Reshaping a minibinder against a MORN repeat protein

The surface this minibinder covered on a MORN repeat protein from Chitinophagaceae was a set of strands and neighbouring loops, where hydrophobic side chains lay among lysines and arginines. All structures here were computed, and every shift in binding was a prediction, not a measurement.

The target sequence: MYKWVFIFSFIFFESFVYSGSFVHRLCQSNEELLYSFTLNRSRKSVCLCKEKEGAYLVYRFGTPDKIELQYPEKPDHTSWRSFIFYGEKRFGGKANAGFGDYWLSFENKHVRYRVYETWNDEDGSTAIGVEVTSNGKRIFLKGDTNSKEGTLLRLDDEAKKMVNSADDEL

The starting binder, 68 residues long: QDEEYEEAIREAVAEILEILQERRRNGDYDDDDDDEFIIEQLEDIADEFDLDLEEIIALFMAAMDQLQ

Predicted complex (target, then binder):
């Protein structure tokens, strides 16, 4: 007859209470999240991930269900040299407001991607996102500052592994 | 079939570019608002054609190059 229809009571054992912005973490279990955010007007995330022993750096864009871009495609110890890094900061003091201007760039299939983080304590502004450039044209994939995790400032410790360029104005 | 999808995508991208051009002519232009409008439209196109957003961004950037 009716046997064992009591299975239904445990189907919904998770209450989903979501507050604030969600960032899809796209780092693997052997990796540490360095910097991430969700795009404005999209639920897709940008993540910079570092292998926990420092063996490589990798950029990922998409969702956990589908990574749309991973750069480099096969990360290894040479991956650090595939990135161009810039970082400048000033901590605030009595006379001057603090600021930061950080970016990390790479080129994939003739498109330049520049992951950026800028802030200025004088006006309280923060801007994060990815600048996409092709043949002198650019579009900004702007990030939701409320979704930001980590910071490009952590890359200061890794700067010698990367190509440094402070003179590239786009 | 692939040519058919490519043509439809290019037409959708061209419509976006026309809207942006009109905004600039009318003085309603704001770089921040334009970029977010672009991303919204490109996401809609990606969903309609079941493509990655990254792929549609690449097609949009190529279309922008052709407009001189």

At the outset, acidic residues on the binder's second helix paired with the target's R41 and K44, while its third helix lay across the strands. Each variant was built on the best design so far and compared with it.

The first variant, M61->L/Q68->D, had higher predicted affinity. In the third helix, leucine kept methionine's contacts with the target's T133, S134, K137, R138 and I139, and added V132. At the binder's tip, where glutamine had made no lasting contact, aspartate formed a salt bridge with the target's K137. Either the hydrophobic fit or the charge pair could have helped, and both changes were kept.

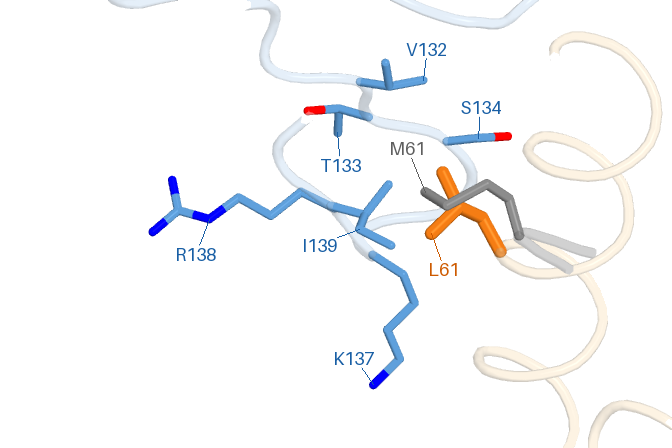
M61->L, with the old side chain gray, the new one orange, and target residues V132, T133, S134, K137, R138 and I139 blue. Throughout, dashed lines are the polar contacts of just the one model drawn; the description keeps to bonds found in a majority of the models.

With F60->Y/A62->P, predicted affinity fell sharply. The original residues had only grazed the target's I139 and N135, yet the variant could not be placed reliably. Proline lacks the backbone hydrogen a helix needs and may have disrupted the third helix, though the tyrosine could also have contributed.

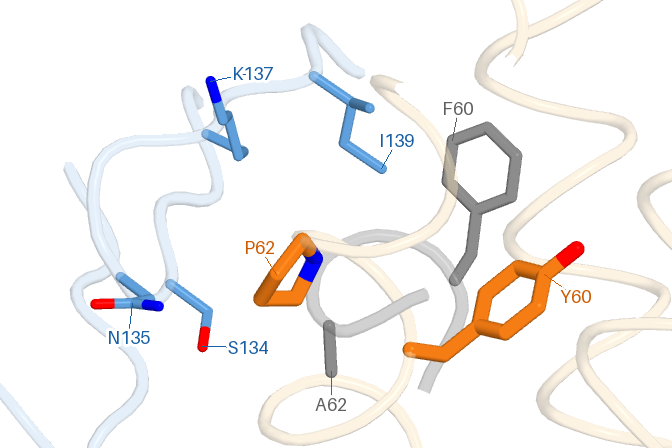
F60->Y/A62->P with the target's S134, N135, K137 and I139.

D32->E/A62->G left predicted affinity about the same. Glutamate preserved the binder loop's backbone hydrogen bond to the target's K142, and glycine gave up only a faint contact with the target's N135. Neither was adopted.

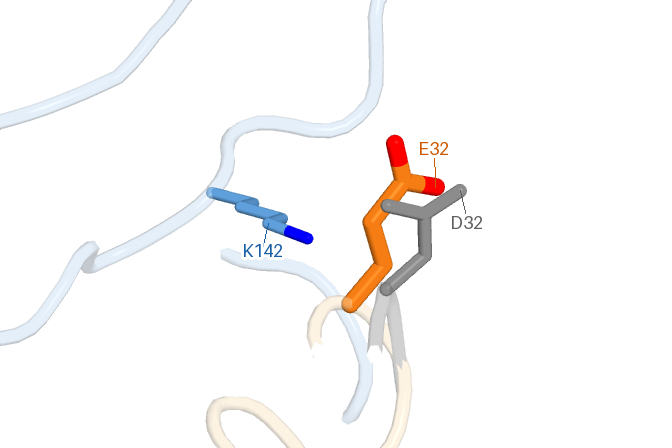
D32->E beside the target's K142.

D35->I gave much lower predicted affinity. This loop aspartate had rested against the target's I139 and F140 and hydrogen-bonded to the F140 backbone. An isoleucine side chain cannot make that bond, which may be why no dependable binding arrangement emerged.

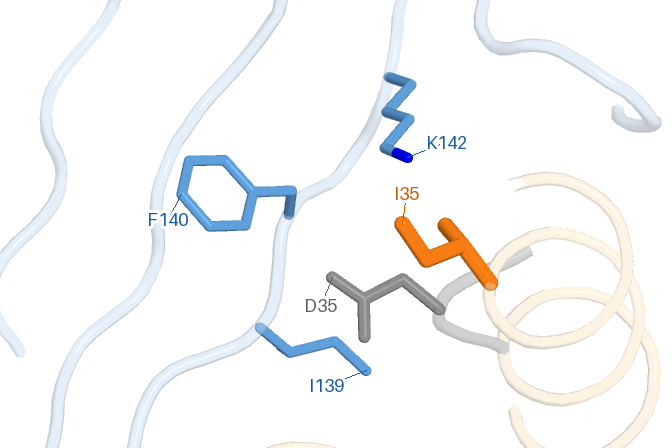
D35->I laid onto the earlier design's pose, with the target's I139, F140 and K142.

Predicted affinity was lower for E36->F/E40->K/E54->K. The binder's E36 and E40 had formed salt bridges with the target's R41, while E54 had hydrogen-bonded to the target's Y113. The binder now sat differently, and none of the replacements held a contact. Putting lysines in place of acids probably suited this positively charged surface poorly.

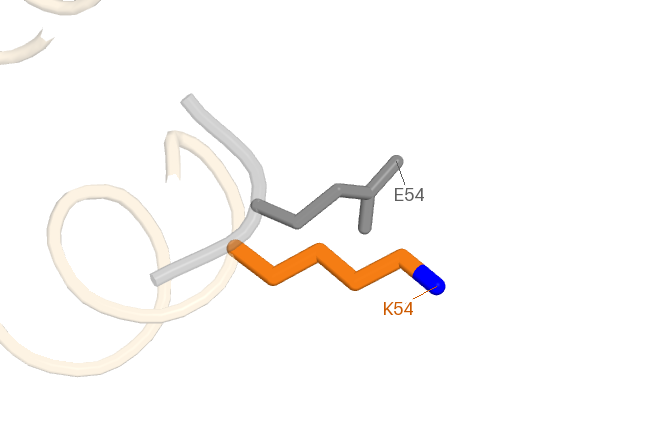
E54->K, with the old binder laid onto the new pose and no target residue near enough to draw.

D35->R/L61->W lowered predicted affinity greatly, and left the binder's placement uncertain. Tryptophan may have been too bulky for leucine's place by the target's V132 and I139, while arginine replaced the aspartate that had bonded to the target's F140 backbone. The two effects could not be separated.

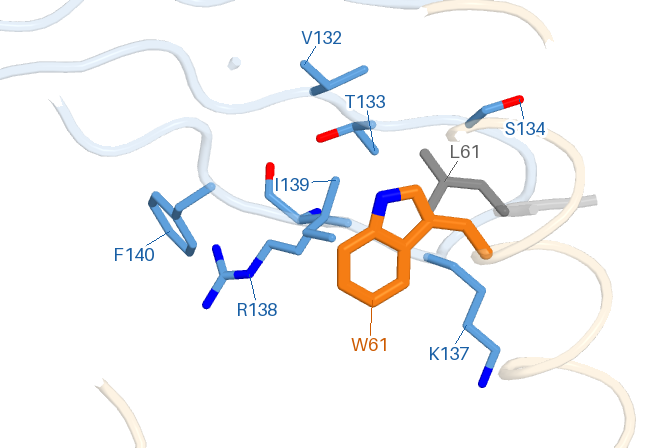
L61->W laid onto the earlier design's pose, with target residues including V132, K137 and I139.

For D52->P/E54->R/D68->A, predicted affinity was far lower. No trustworthy complex was found, so only the old contacts offered clues. The binder's D52 and D68 had paired with the target's K66 and K137, and its E54 had bonded to the target's Y113. Removing these acids together may have cost too much attraction.

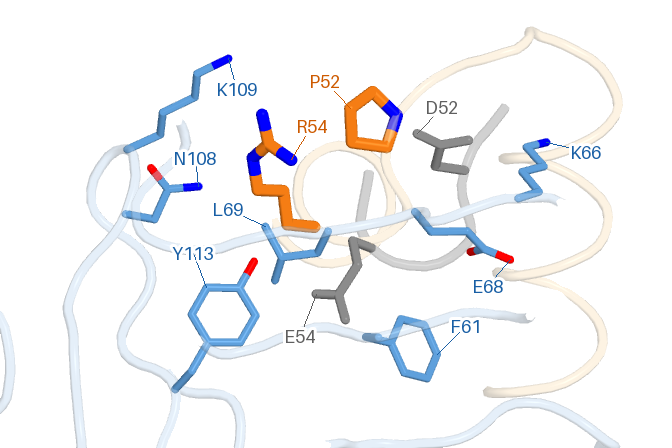
D52->P/E54->R with target residues including F61, K66, E68, L69 and Y113.

E54->Y/L61->Q brought a steep drop in predicted affinity, with no convincing fit to the target. Tyrosine may have crowded the space glutamate had filled by the target's F61, L69 and Y113. Glutamine, meanwhile, put a polar amide where leucine had met the target's hydrophobic V132 and I139.

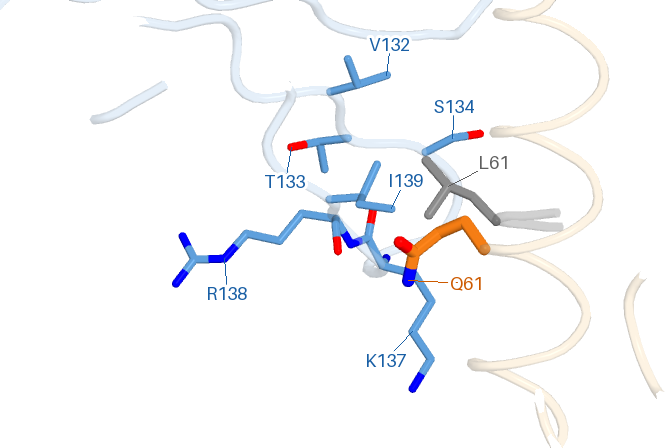
L61->Q laid onto the earlier design's pose, with target residues including V132, S134 and I139.

D32->L raised predicted affinity. The loop residue exchanged its backbone hydrogen bond to the target's K142 for contact with the target's R41, whose long side chain can offer a nonpolar surface. Elsewhere, binder D33 paired with target K142 and binder F60 settled against target I139, although the binder's E36 and E54 lost some packing. The benefit may have come from this wider adjustment, and the leucine was carried forward.

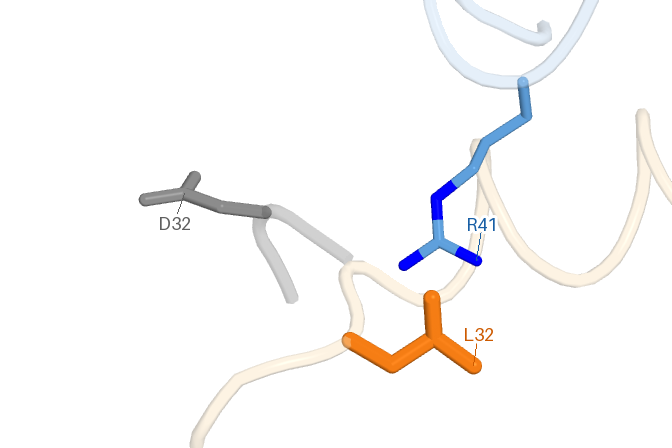
D32->L by the target's R41, with the old binder laid onto the new pose.

E54->Q made little difference to predicted affinity and was set aside. Glutamine retained the hydrogen bond to the target's Y113, the backbone bond to its E68 and the contact with its L69, and also reached its F61. This suggested that the position needed shape and hydrogen bonding more than negative charge.

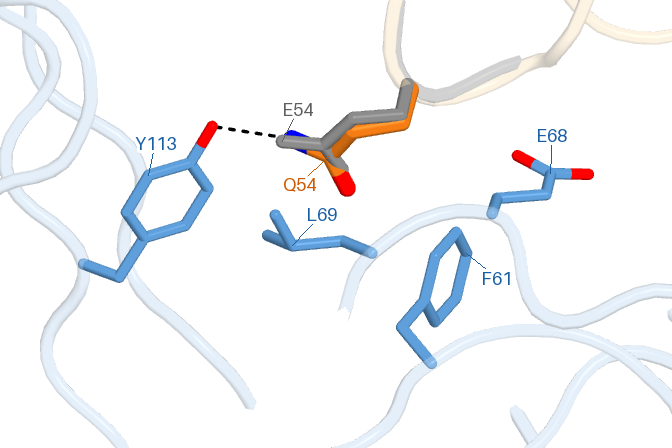
E54->Q among the target's F61, E68, L69 and Y113.

Predicted affinity held roughly level with D35->N/D52->T. Asparagine preserved the bond to the target's F140 backbone. Threonine, in the loop before the third helix, lost a salt bridge to the target's K66 but removed a like charge near the target's E68, perhaps an even trade. The best design so far stayed as it was.

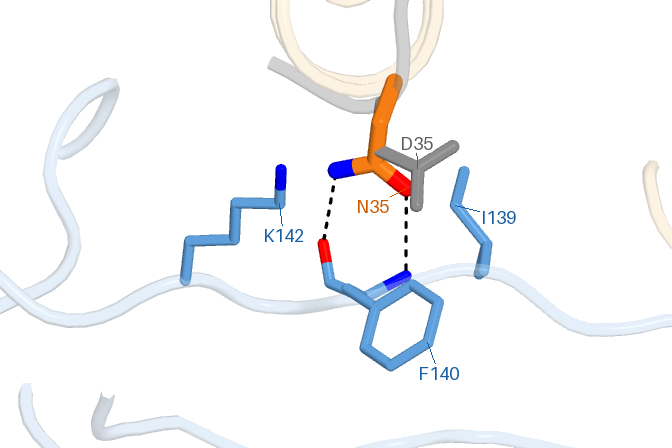
D35->N with the target's I139, F140 and K142.

A62->E scarcely moved predicted affinity and was not kept. Neither residue at this third-helix position engaged the target, so the added charge apparently had little to act on.

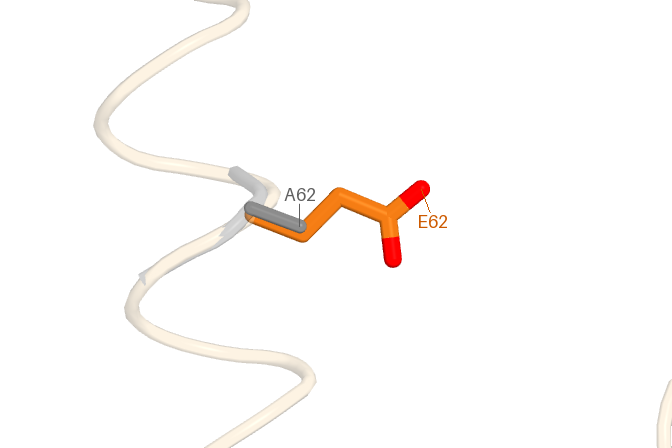
A62->E, with no target residue close enough to show.

D35->N on its own gave about the same predicted affinity. Asparagine lost contact with the target's I139 but still bonded to its F140 backbone, which may explain why it was tolerated where isoleucine had not been. It was not adopted.

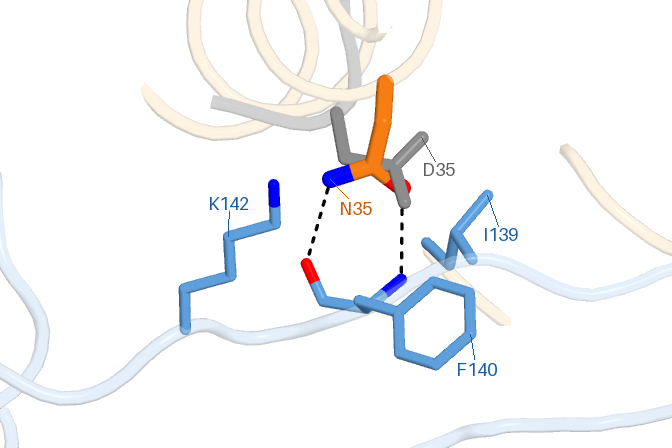
D35->N near the target's I139, F140 and K142.

With D52->T/E54->Q/A58->I, predicted affinity was much higher. In the third helix, isoleucine reached the target's V111, where alanine had made no stable contact. Threonine lay against the target's K66 and E68, and glutamine kept the bond to its Y113. The earlier loop also rearranged: binder D33 switched from target K142 to R138, and binder D35 let go of the target.

The new hydrophobic contact was the likeliest cause, since the other changes had appeared in neutral variants, but isoleucine was never tried alone. All three were carried forward.

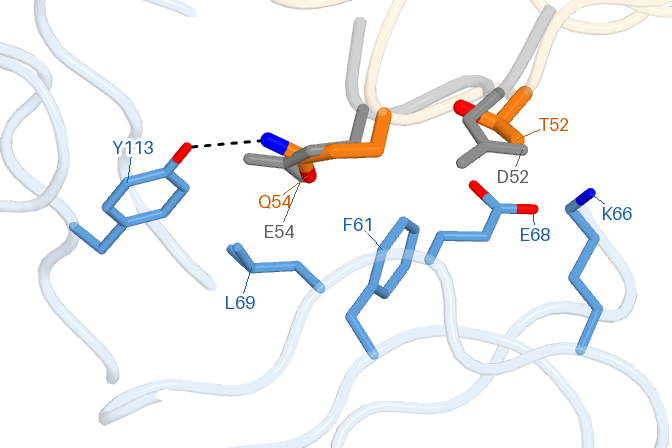
D52->T/E54->Q with the target's F61, K66, E68, L69 and Y113.

After E7->Q, predicted affinity was essentially unchanged. This first-helix position had no persistent contact with the target in either form, and the glutamate stayed.

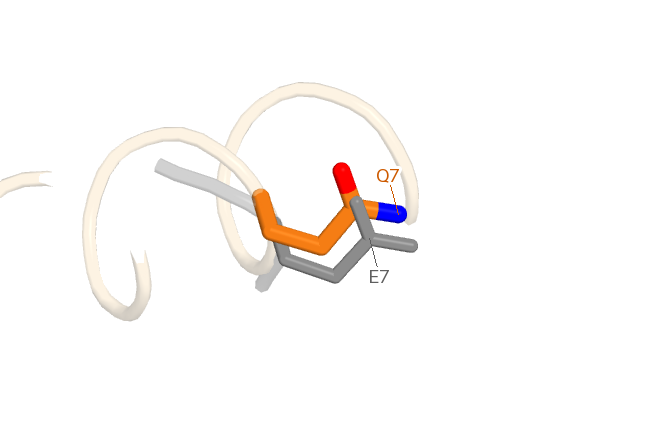
E7->Q, with no target residue within drawing distance.

D35->N/D65->A resulted in lower predicted affinity. Asparagine restored the bond to the target's F140 backbone, but alanine, late in the third helix, lost aspartate's hydrogen bond to the target's N135. That loss was a plausible cause, given asparagine's earlier neutrality. However, binder D33 also switched back to target K142, so the loop may have shared the blame.

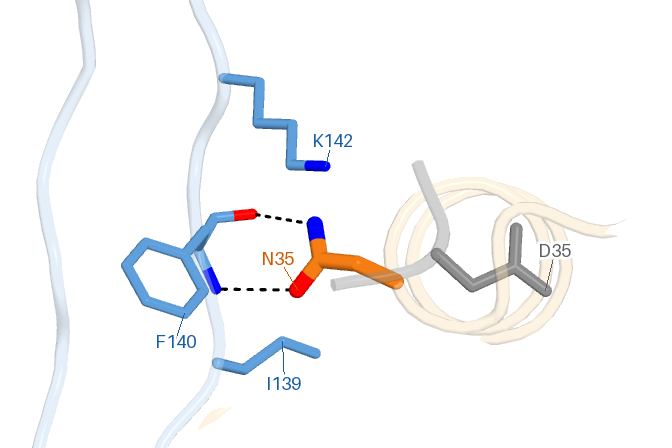
D35->N alongside the target's I139, F140 and K142.

The best design overall carried D32->L/D52->T/E54->Q/A58->I/M61->L/Q68->D. Its interface was modelled with confidence, and its predicted affinity was far higher than the starting binder's.

Its sequence: QDEEYEEAIREAVAEILEILQERRRNGDYDDLDDDEFIIEQLEDIADEFDLTLQEIIILFLAAMDQLD

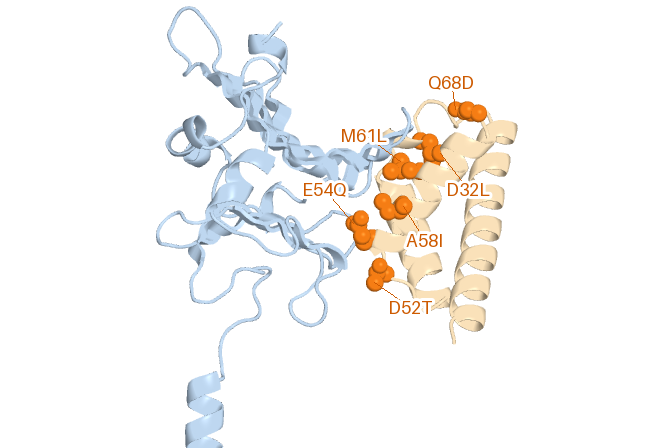
The whole final complex, with the target pale blue, the binder pale orange and side chains that differ from the start as orange spheres.

Against this target, the predictions favored a helix laying hydrophobic side chains across the strands: binder L53 on target F61, I57 on L141, I58 on V111, F60 on I139, and L61 on V132 and I139. Binder position 54 suited glutamate or glutamine, able to hydrogen-bond to the target's Y113. Around this core they favored acids, with binder D33, D34, E40, E43 and D68 meeting target R138, K142, R41, K44 and K137 respectively, and binder D65 bonding to target N135. In the binder's loop, they preferred leucine at 32 and a small polar residue at 35.

They disfavored isoleucine at 35 and, judging only from combined changes, proline within the third helix, tryptophan or glutamine at 61, alanine at 65, and positive or aromatic replacements for the interface acids.